The target is a DUF4871 domain-containing protein from Symbiobacterium thermophilum, and the sequence used here may be a single domain of it.

Target sequence: MISVRGLRPAIWSGLLILMLALLYPRSTRVQTAGAWETTGTFEVPAVAADGTAFSYTMRGHEGQFGFIDSPFVAGKTDKYMWHFWGNQEDFLYKTLEVTGVNRRGQRVPVLTTTLGGEHNGAVAHTPSMMSLPTPGLWRLEVRVDGNHLGDIVVEVLPAA

The binding site is made mostly of strands, with a few loop residues alongside. The binder is an 83-residue miniprotein that meets it with strands and loops of its own.

Starting binder: MIVRYRAEFRDPAGRPVTLDFDADVDLLRGEPGAQVPVPVRASDGTLYDVILEADGDVRIFPADEPKPVARINDPDLRFRRLR

A model of the two together, with the target as the first chain:
Amino acid sequence: MISVRGLRPAIWSGLLILMLALLYPRSTRVQTAGAWETTGTFEVPAVAADGTAFSYTMRGHEGQFGFIDSPFVAGKTDKYMWHFWGNQEDFLYKTLEVTGVNRRGQRVPVLTTTLGGEHNGAVAHTPSMMSLPTPGLWRLEVRVDGNHLGDIVVEVLPAA
Amino acid sequence: MIVRYRAEFRDPAGRPVTLDFDADVDLLRGEPGAQVPVPVRASDGTLYDVILEADGDVRIFPADEPKPVARINDPDLRFRRLR
């Protein structure tokens, strides 16, 4: 029986999960300090309509992907503009899926949309509306064309 | 499938804006969090982001702006299907 949407398929069965954990060297990527710490930011140069140079602060992984940073407030839906770098053929018109996972293991579907063209030096981008339901740290699992690209950890502030 | 919409609202200066655009509404079916972003250029050249959401919400932004200029159920927004 298929239960709730947050259930993971058996691709993480006991033996496979153990083998993947052994093949996914935690020591070579993000370690204890990054597991549930807010993902960092980077600056992206931009030009306003009047020609004035400025920059956006984006949260994510510089040179790979991120979104224009803005505070997350529990239960509040706000606009976040996603940007992707790399080979455009891997991104343009592909489906972007974002799943949120909190520290208690609760999973919510946050966003499913289609990527558009170049913007702010990125090869593909999209505006989006996102919300997360409860305060605390949330991991945004990012998939494009079904491929897991990585995660972005954000802090969700309590509602006023 | 493809649905044609008309949105009528006022820009931040209070001027009337009409946007006619097509959206593939099949992309909204089935998934919570599904969205269809539609870039639409108004007759004066201003670019807007129209975001359709699976729950029926609609928000209209000037491009690259974080705050909407119009949203479904605003008294100044008329939003309707043309076909």
């Amino acid at each position: 029986m298929i239960s709730v949407r947050g259930l993971r398929p058996a691709i993480w069965s006991g033996l496979l999960i153990l083998m993947l954990a052994l093949l996914y060297p935690r020591s070579t990527r993000v370690q204890t300090a990054g597991a549930w710490e807010t993902t960092g930011t980077f600056e992206v140069p931009a030009v306003a309509a009047d020609g004035t140079a400025f920059s956006y602060t984006m949260r994510g992984h510089e040179g790979q992907f991120g979104f224009i940073d803005s505070p997350f407030v529990a239960g509040k839906t706000d606009k976040y503009m996603w940007h992707f770098w790399g080979n455009q053929e891997d991104f343009l018109y592909k489906t972007l899926e974002v799943t949120g996972v909190n520290r208690r293991g609760q999973r919510v579907p946050v966003l499913t949309t289609t990527l558009g063209g170049e913007h702010n030096g990125a090869v593909a981008h999209t505006p989006s509306m996102m919300s997360l339901p409860t305060p605390g740290l949330w991991r945004l699992e990012v998939r494009v064309d079904g491929n897991h690209l990585g995660d972005i950890v954000v802090e969700v502030l309590p509602a006023a | 499938m493809i649905v044609r919409y008309r949105a009528e609202f006022r820009d931040p200066a209070g001027r009337p804006v009409t946007l006619d655009f097509d959206a593939d509404v099949d992309l909204l079916r089935g998934e919570p969090g599904a969205q269809v972003p539609v870039p639409v250029r108004a007759s004066d050249g201003t670019l807007y982001d129209v975001i359709l959401e699976a729950d029926g919400d609609v928000r209209i932004f000037p491009a690259d702006e974080p705050k909407p200029v119009a949203r479904i159920n605003d008294p100044d927004l008329r939003f309707r299907r043309l076909r």

At the start, the binder touches the target along the stretch from P109 to T113, across P127, S128 and M129, and at T77, K79 and H119. Each round makes one mutation in the running best, which is initially the starting binder. Every structure and every effect on binding described here comes from computation, not from measurement.

## Round 1: D64L

If D64L were made, would binding to the target suffer? Prediction: yes, it would.

In a binder loop, D64 forms a hydrogen bond with target H119. Leucine is similar in size but has no polar side-chain atoms to make that bond, which may explain why the variant has no reliable pose. D64 stays.

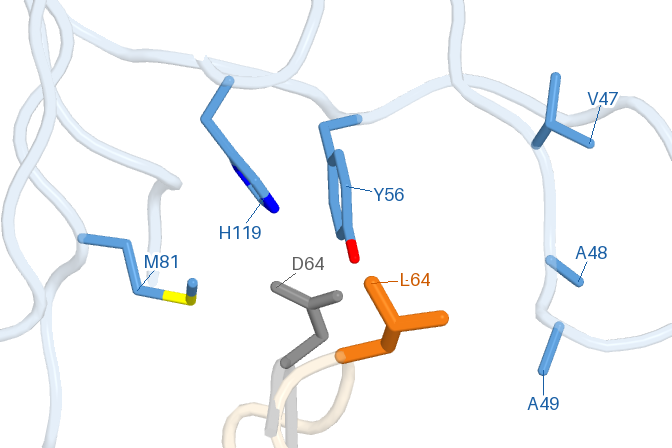
D64L near target Y56, M81 and H119, with the old side chain in gray, the new one in orange and target residues in blue. Only one of the repeated predictions is pictured each time, with dashes for its possible hydrogen bonds; the text counts only contacts that most of the models share.

## Round 2: V36Y

What happens to binding when the binder carries V36Y? Prediction: it probably deteriorates sharply.

V36, in the binder's third strand, has no lasting contact with the target, so contacts do not explain why the variant cannot be placed with confidence. Perhaps the bulky ring disturbs the binder's own fold. Valine is retained.

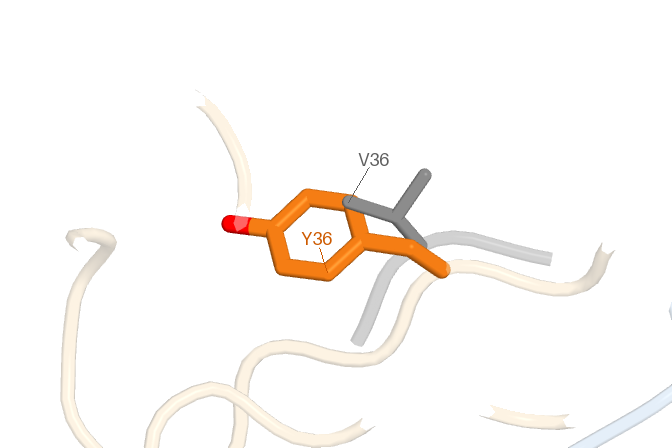
V36Y, with no target residue near enough to draw.

## Round 3: E65I

After the E65I mutation, does binding go down? Prediction: yes, it goes down.

The binder's loop residue E65 uses its backbone to hydrogen-bond with target K79. Isoleucine has the same backbone atoms, yet no dependable pose emerges. Its branched side chain might bend the loop differently, or the negative charge might matter near the lysine. The mutation is dropped.

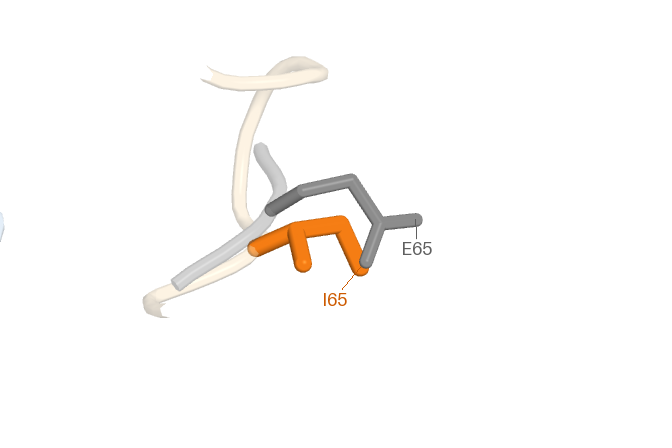
E65I, with no target residue within drawing distance.

## Round 4: F61Y

Relative to the running best, is the F61Y variant a tighter or a looser binder? Prediction: much looser.

F61, in the binder's fifth strand, lies against target K79 and M129. Tyrosine adds only a hydroxyl, but the pose becomes uncertain. A plausible reading is that this spot offers the hydroxyl neither room nor a partner. F61 remains.

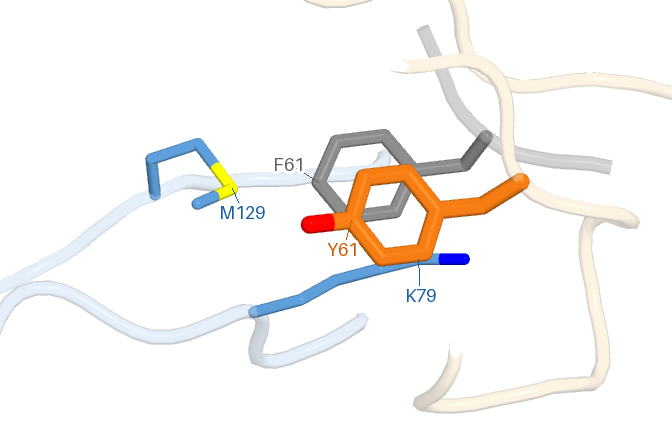
F61Y beside target K79 and M129.

## Round 5: D49E

Would D49E tighten or loosen the grip on the target? Prediction: loosen it.

From the binder's fourth strand, D49 forms a salt bridge with target K79 and rests against P127. Glutamate keeps the charge but reaches one carbon farther, and the variant finds no trustworthy pose. Length seems to matter as well as charge, and aspartate stays.

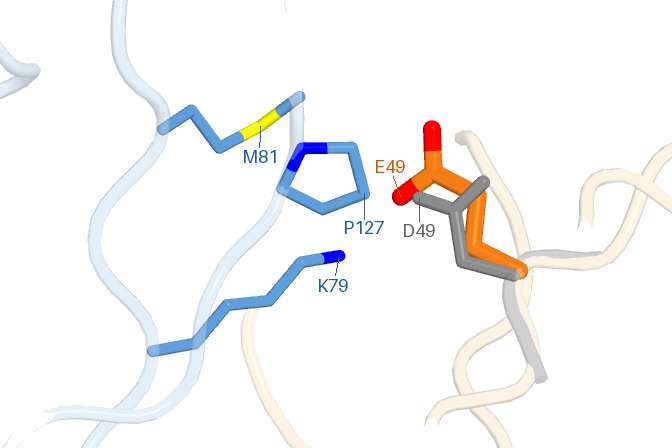
D49E laid onto the earlier design's pose, near target K79, M81 and P127.

## Round 6: Q35K

True or false: compared with the running best, Q35K changes binding very little. Prediction: false; binding deteriorates greatly.

Q35, in the binder's third strand, nestles against target L111 and M129. Its backbone hydrogen-bonds to T113 and to the backbone of T112, while its side chain bonds to the backbone of M129. With lysine, the pose is unresolved, possibly because a charged amine cannot replace a neutral amide beside these hydrophobic residues. Q35 is kept.

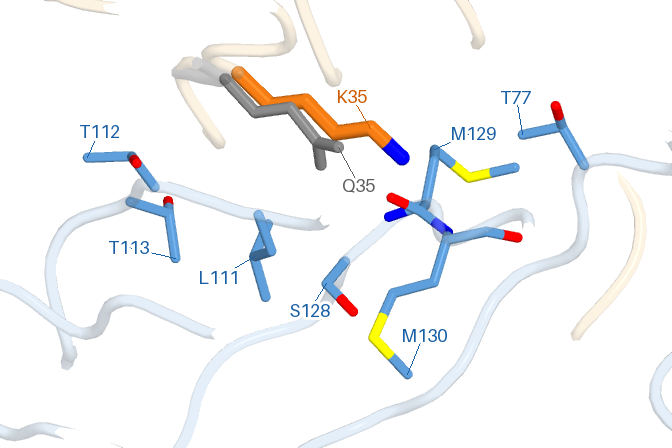
Q35K laid onto the earlier design's pose, among target L111, T112, T113 and M129.

## Round 7: L27K

If L27K were made, would binding suffer? Prediction: no, it would improve.

The binder's loop residue L27 only grazes target T114, whereas lysine forms a hydrogen bond with it. A polar tip likely suits the threonine better than a hydrocarbon does. The gain comes even though binder E31 now sits near target E97, pairing like charges. This variant becomes the running best.

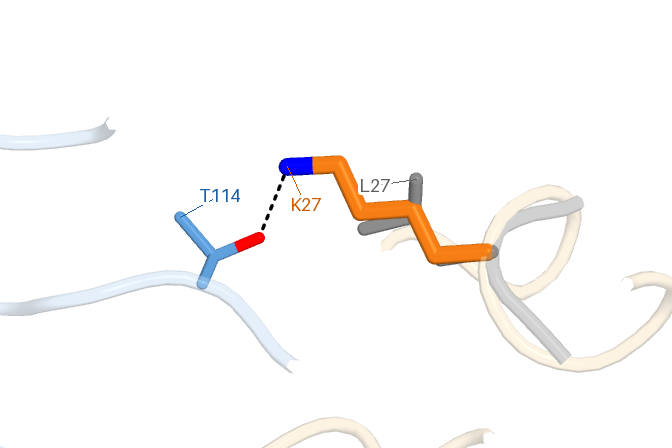
L27K beside target T114.

## Round 8: G33A

What happens to binding when the binder carries G33A? Prediction: it probably improves a great deal.

G33, in a binder loop, makes a backbone-to-backbone hydrogen bond with target T112. Alanine preserves it and adds packing against P109, V110 and L111, and binder E31 is no longer close to target E97. The new packing, a stiffer loop and the eased repulsion may all contribute. G33A joins L27K in the running best.

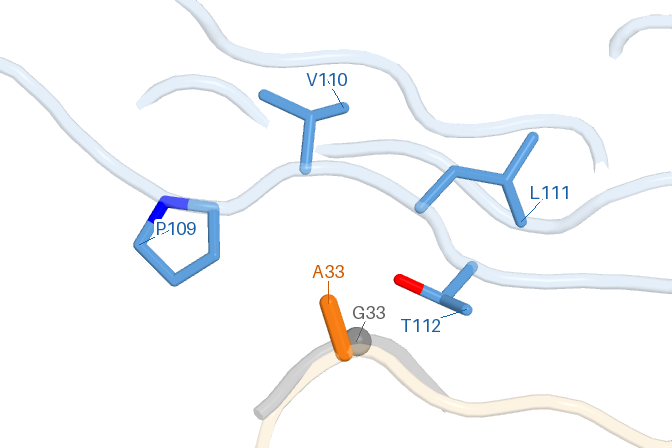
G33A against target P109, V110, L111 and T112.

## Round 9: A34G

After the A34G mutation, does binding go down? Prediction: yes, a long way.

The binder's loop residue A34 merely brushes target T112. Glycine keeps no consistent contact, and the binder adopts another pose. So light a touch hardly accounts for the loss; more likely, glycine loosens the backbone between A33 and Q35, which both bond to T112. A34 stays.

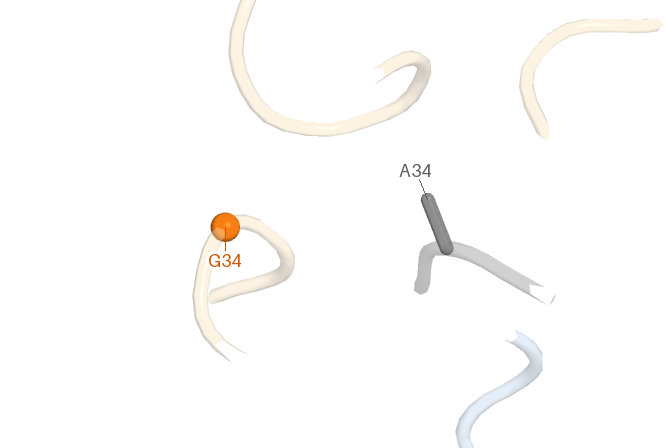
A34G, with the old binder laid onto the new pose and no target residue near enough to draw.

## Round 10: A33N

Relative to the running best, is the A33N variant a tighter or a looser binder? Prediction: neither; affinity is about the same.

Asparagine retains the backbone bond to target T112 and the packing on P109 and V110, but gives up L111. That contact thus appears dispensable, and the position seems to accept a modest polar side chain. With nothing gained, alanine is carried forward.

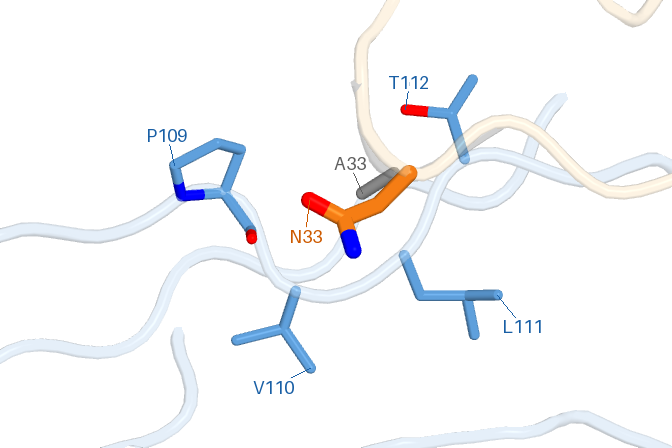
A33N beside target P109, V110, L111 and T112.

## Round 11: I51L

Would I51L tighten or loosen the grip on the target? Prediction: loosen it considerably.

I51, in the binder's fourth strand, covers target P127, S128 and M129. With leucine, the binder takes a different pose, in which this residue meets T77 instead. The two side chains are isomers that differ in where they branch, so shape probably matters here beyond hydrophobicity. Isoleucine remains.

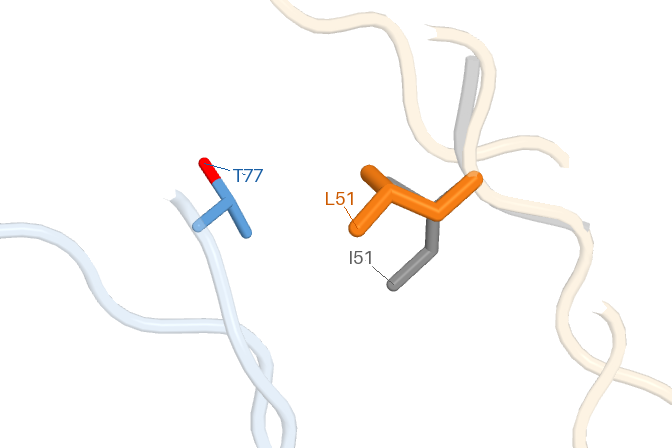
I51L near target T77, with the old binder laid onto the new pose.

## Round 12: D49E

True or false: in a running best that now carries L27K and G33A, D49E changes binding very little. Prediction: false; binding deteriorates severely.

D49 still pairs with target K79 and leans on P127, and glutamate again leaves the binder without a credible pose. Gains elsewhere do not rescue the longer side chain, which suggests that the salt bridge needs close spacing. D49 is retained.

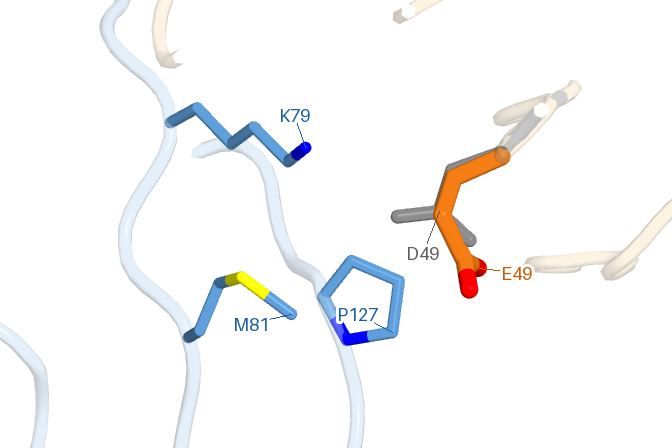
D49E laid onto the earlier design's pose, with target K79, M81 and P127.

## Round 13: Q35S

If Q35S were made, would binding suffer? Prediction: yes, badly.

Glutamine's links to target L111, T112, T113 and M129 vanish. The binder settles into another pose, where serine touches T77 and hydrogen-bonds to its backbone. Serine is presumably too short to reach M129. Taken with the lysine result, this suggests that both glutamine's reach and its amide count, and Q35 stays.

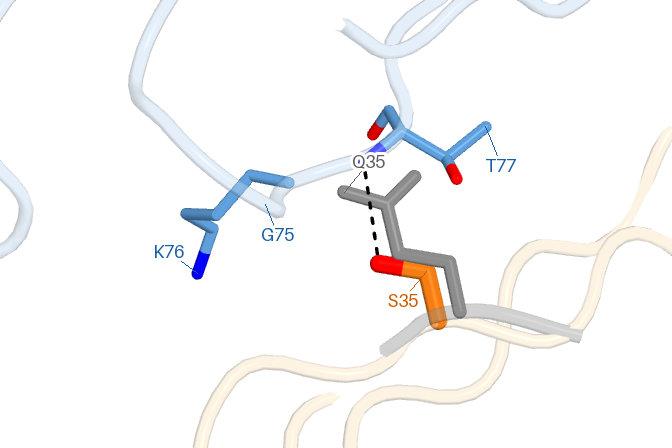
Q35S near target G75, K76 and T77, with the old binder laid onto the new pose.

## Round 14: P66F

What happens to binding when the binder carries P66F? Prediction: it probably improves.

P66, in a binder loop, makes only glancing contact with target K79. Phenylalanine reaches farther and packs against I68, K79 and M81. Isoleucine, methionine and the carbon chain of lysine offer a nonpolar surface, and covering it is the likely benefit. P66F is added to the running best.

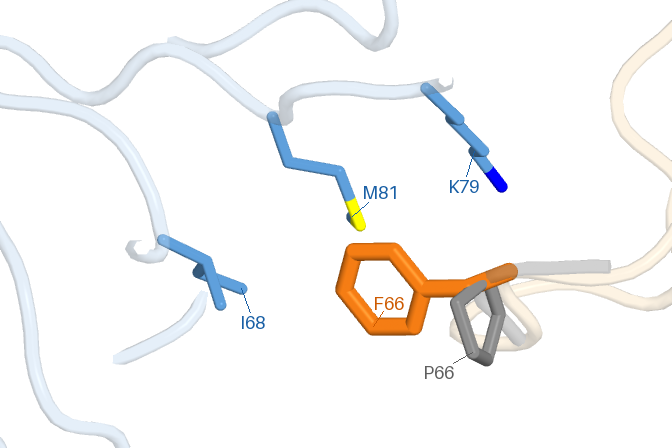
P66F against target I68, K79 and M81.

## Round 15: F66N

After the F66N mutation, does binding go down? Prediction: yes, steeply.

Asparagine loses the ring's packing on target I68, K79 and M81, and only skims S70 and K79. Binder R59 picks up contact with target T77, which does not compensate. Like the proline result, this points to a need for a large nonpolar side chain. F66 stays.

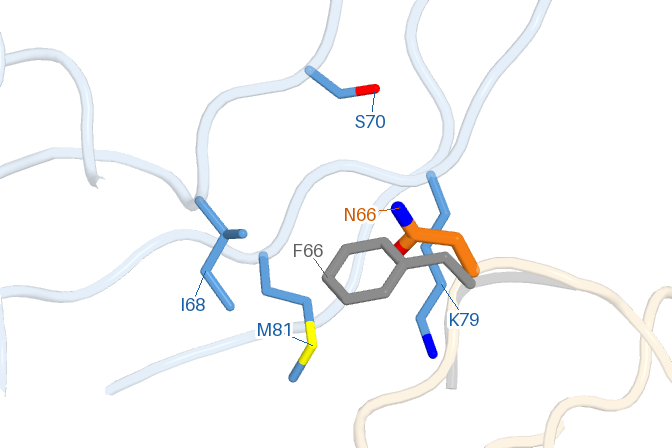
F66N near target I68, S70, K79 and M81.

## Round 16: P37A

Relative to the running best, is the P37A variant a tighter or a looser binder? Prediction: neither; it roughly matches.

P37, in the binder's third strand, rests on target P127, and alanine does the same. A small nonpolar side chain seems sufficient, with no evident need for proline's ring. The running best keeps P37.

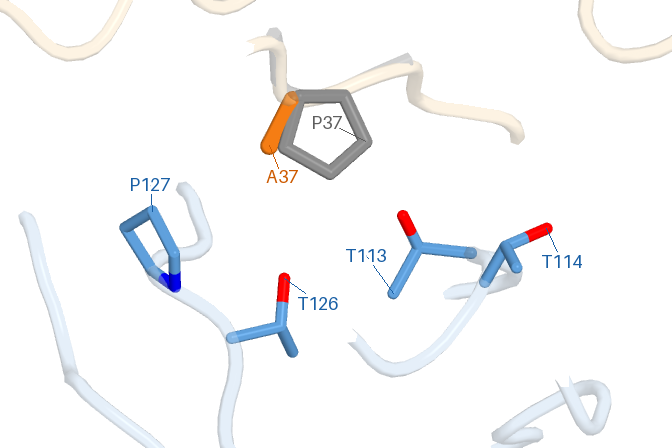
P37A near target T113, T114, T126 and P127.

## Round 17: I51V

Would I51V tighten or loosen the grip on the target? Prediction: loosen it greatly.

Valine branches as isoleucine does but is one carbon shorter. The packing across target P127, S128 and M129 shrinks to a faint touch on M129. Together with the leucine result, this implies that the position needs both isoleucine's length and its branching. I51 is kept.

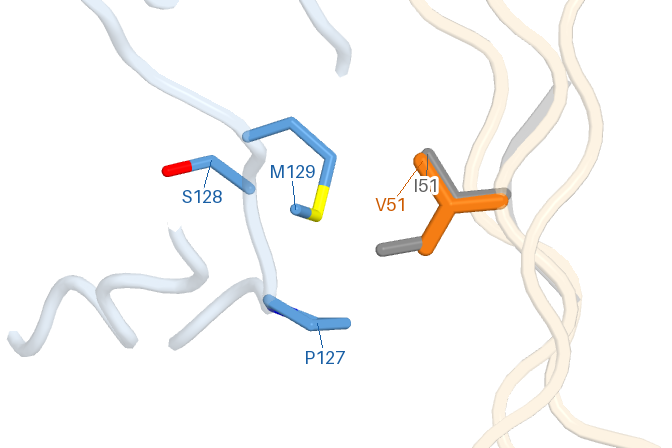
I51V beside target P127, S128 and M129.

## Round 18: A33Y

True or false: compared with the running best, A33Y changes binding very little. Prediction: false; binding deteriorates.

Tyrosine keeps the backbone bond to target T112 and the packing on P109 and V110, while losing L111. Asparagine has the same partners at no predicted cost, so the contacts do not explain the decline. The large ring may be awkward to accommodate. A33 stays.

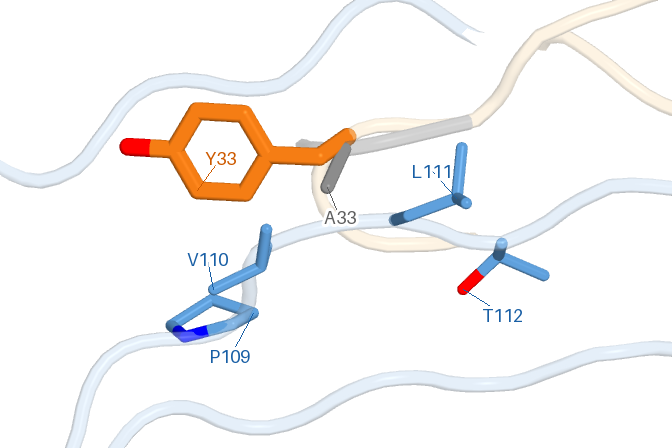
A33Y beside target P109, V110, L111 and T112.

## What the target wants

The overall best design carries L27K, G33A and P66F. It is predicted to bind far better than the starting binder, with a confidently modelled interface.

Final binder: MIVRYRAEFRDPAGRPVTLDFDADVDKLRGEPAAQVPVPVRASDGTLYDVILEADGDVRIFPADEFKPVARINDPDLRFRRLR

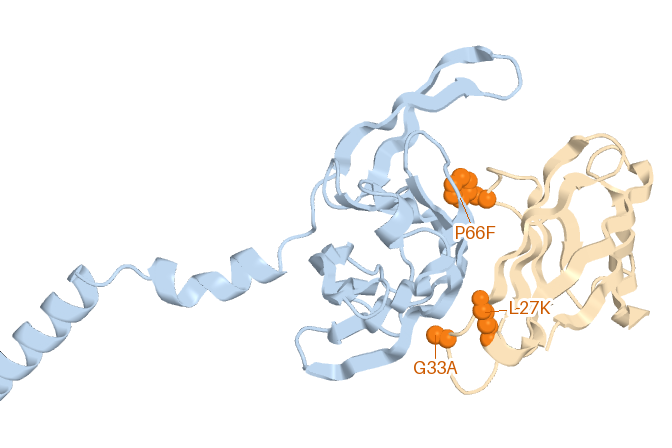
The whole final complex, with the target in pale blue, the binder in pale orange and the side chains that differ from the start as orange spheres.

The predictions favor a binder whose residues 33 and 35 hold backbone hydrogen bonds to target T112. Position 33 does best with alanine or asparagine, and position 35 with glutamine, which also reaches the backbone of target M129. Around P127, M129 and K79, they favor a close fit from binder I51 and F61, with a short acidic side chain, D49, for the salt bridge to K79. Position 37 accepts proline or alanine.

In the binder's loops, they favor phenylalanine at 66 over target I68, K79 and M81, lysine at 27 to bond with T114, and aspartate at 64 to bond with H119.

They argue against glycine at 33 or 34, large rings at 33 or 36, a small side chain at 66, and the hydrophobic replacements tried at 64 and 65. Above all, they warn against assuming that a similar residue will do: D49E, I51L, I51V and F61Y all look conservative, and each is predicted to weaken binding.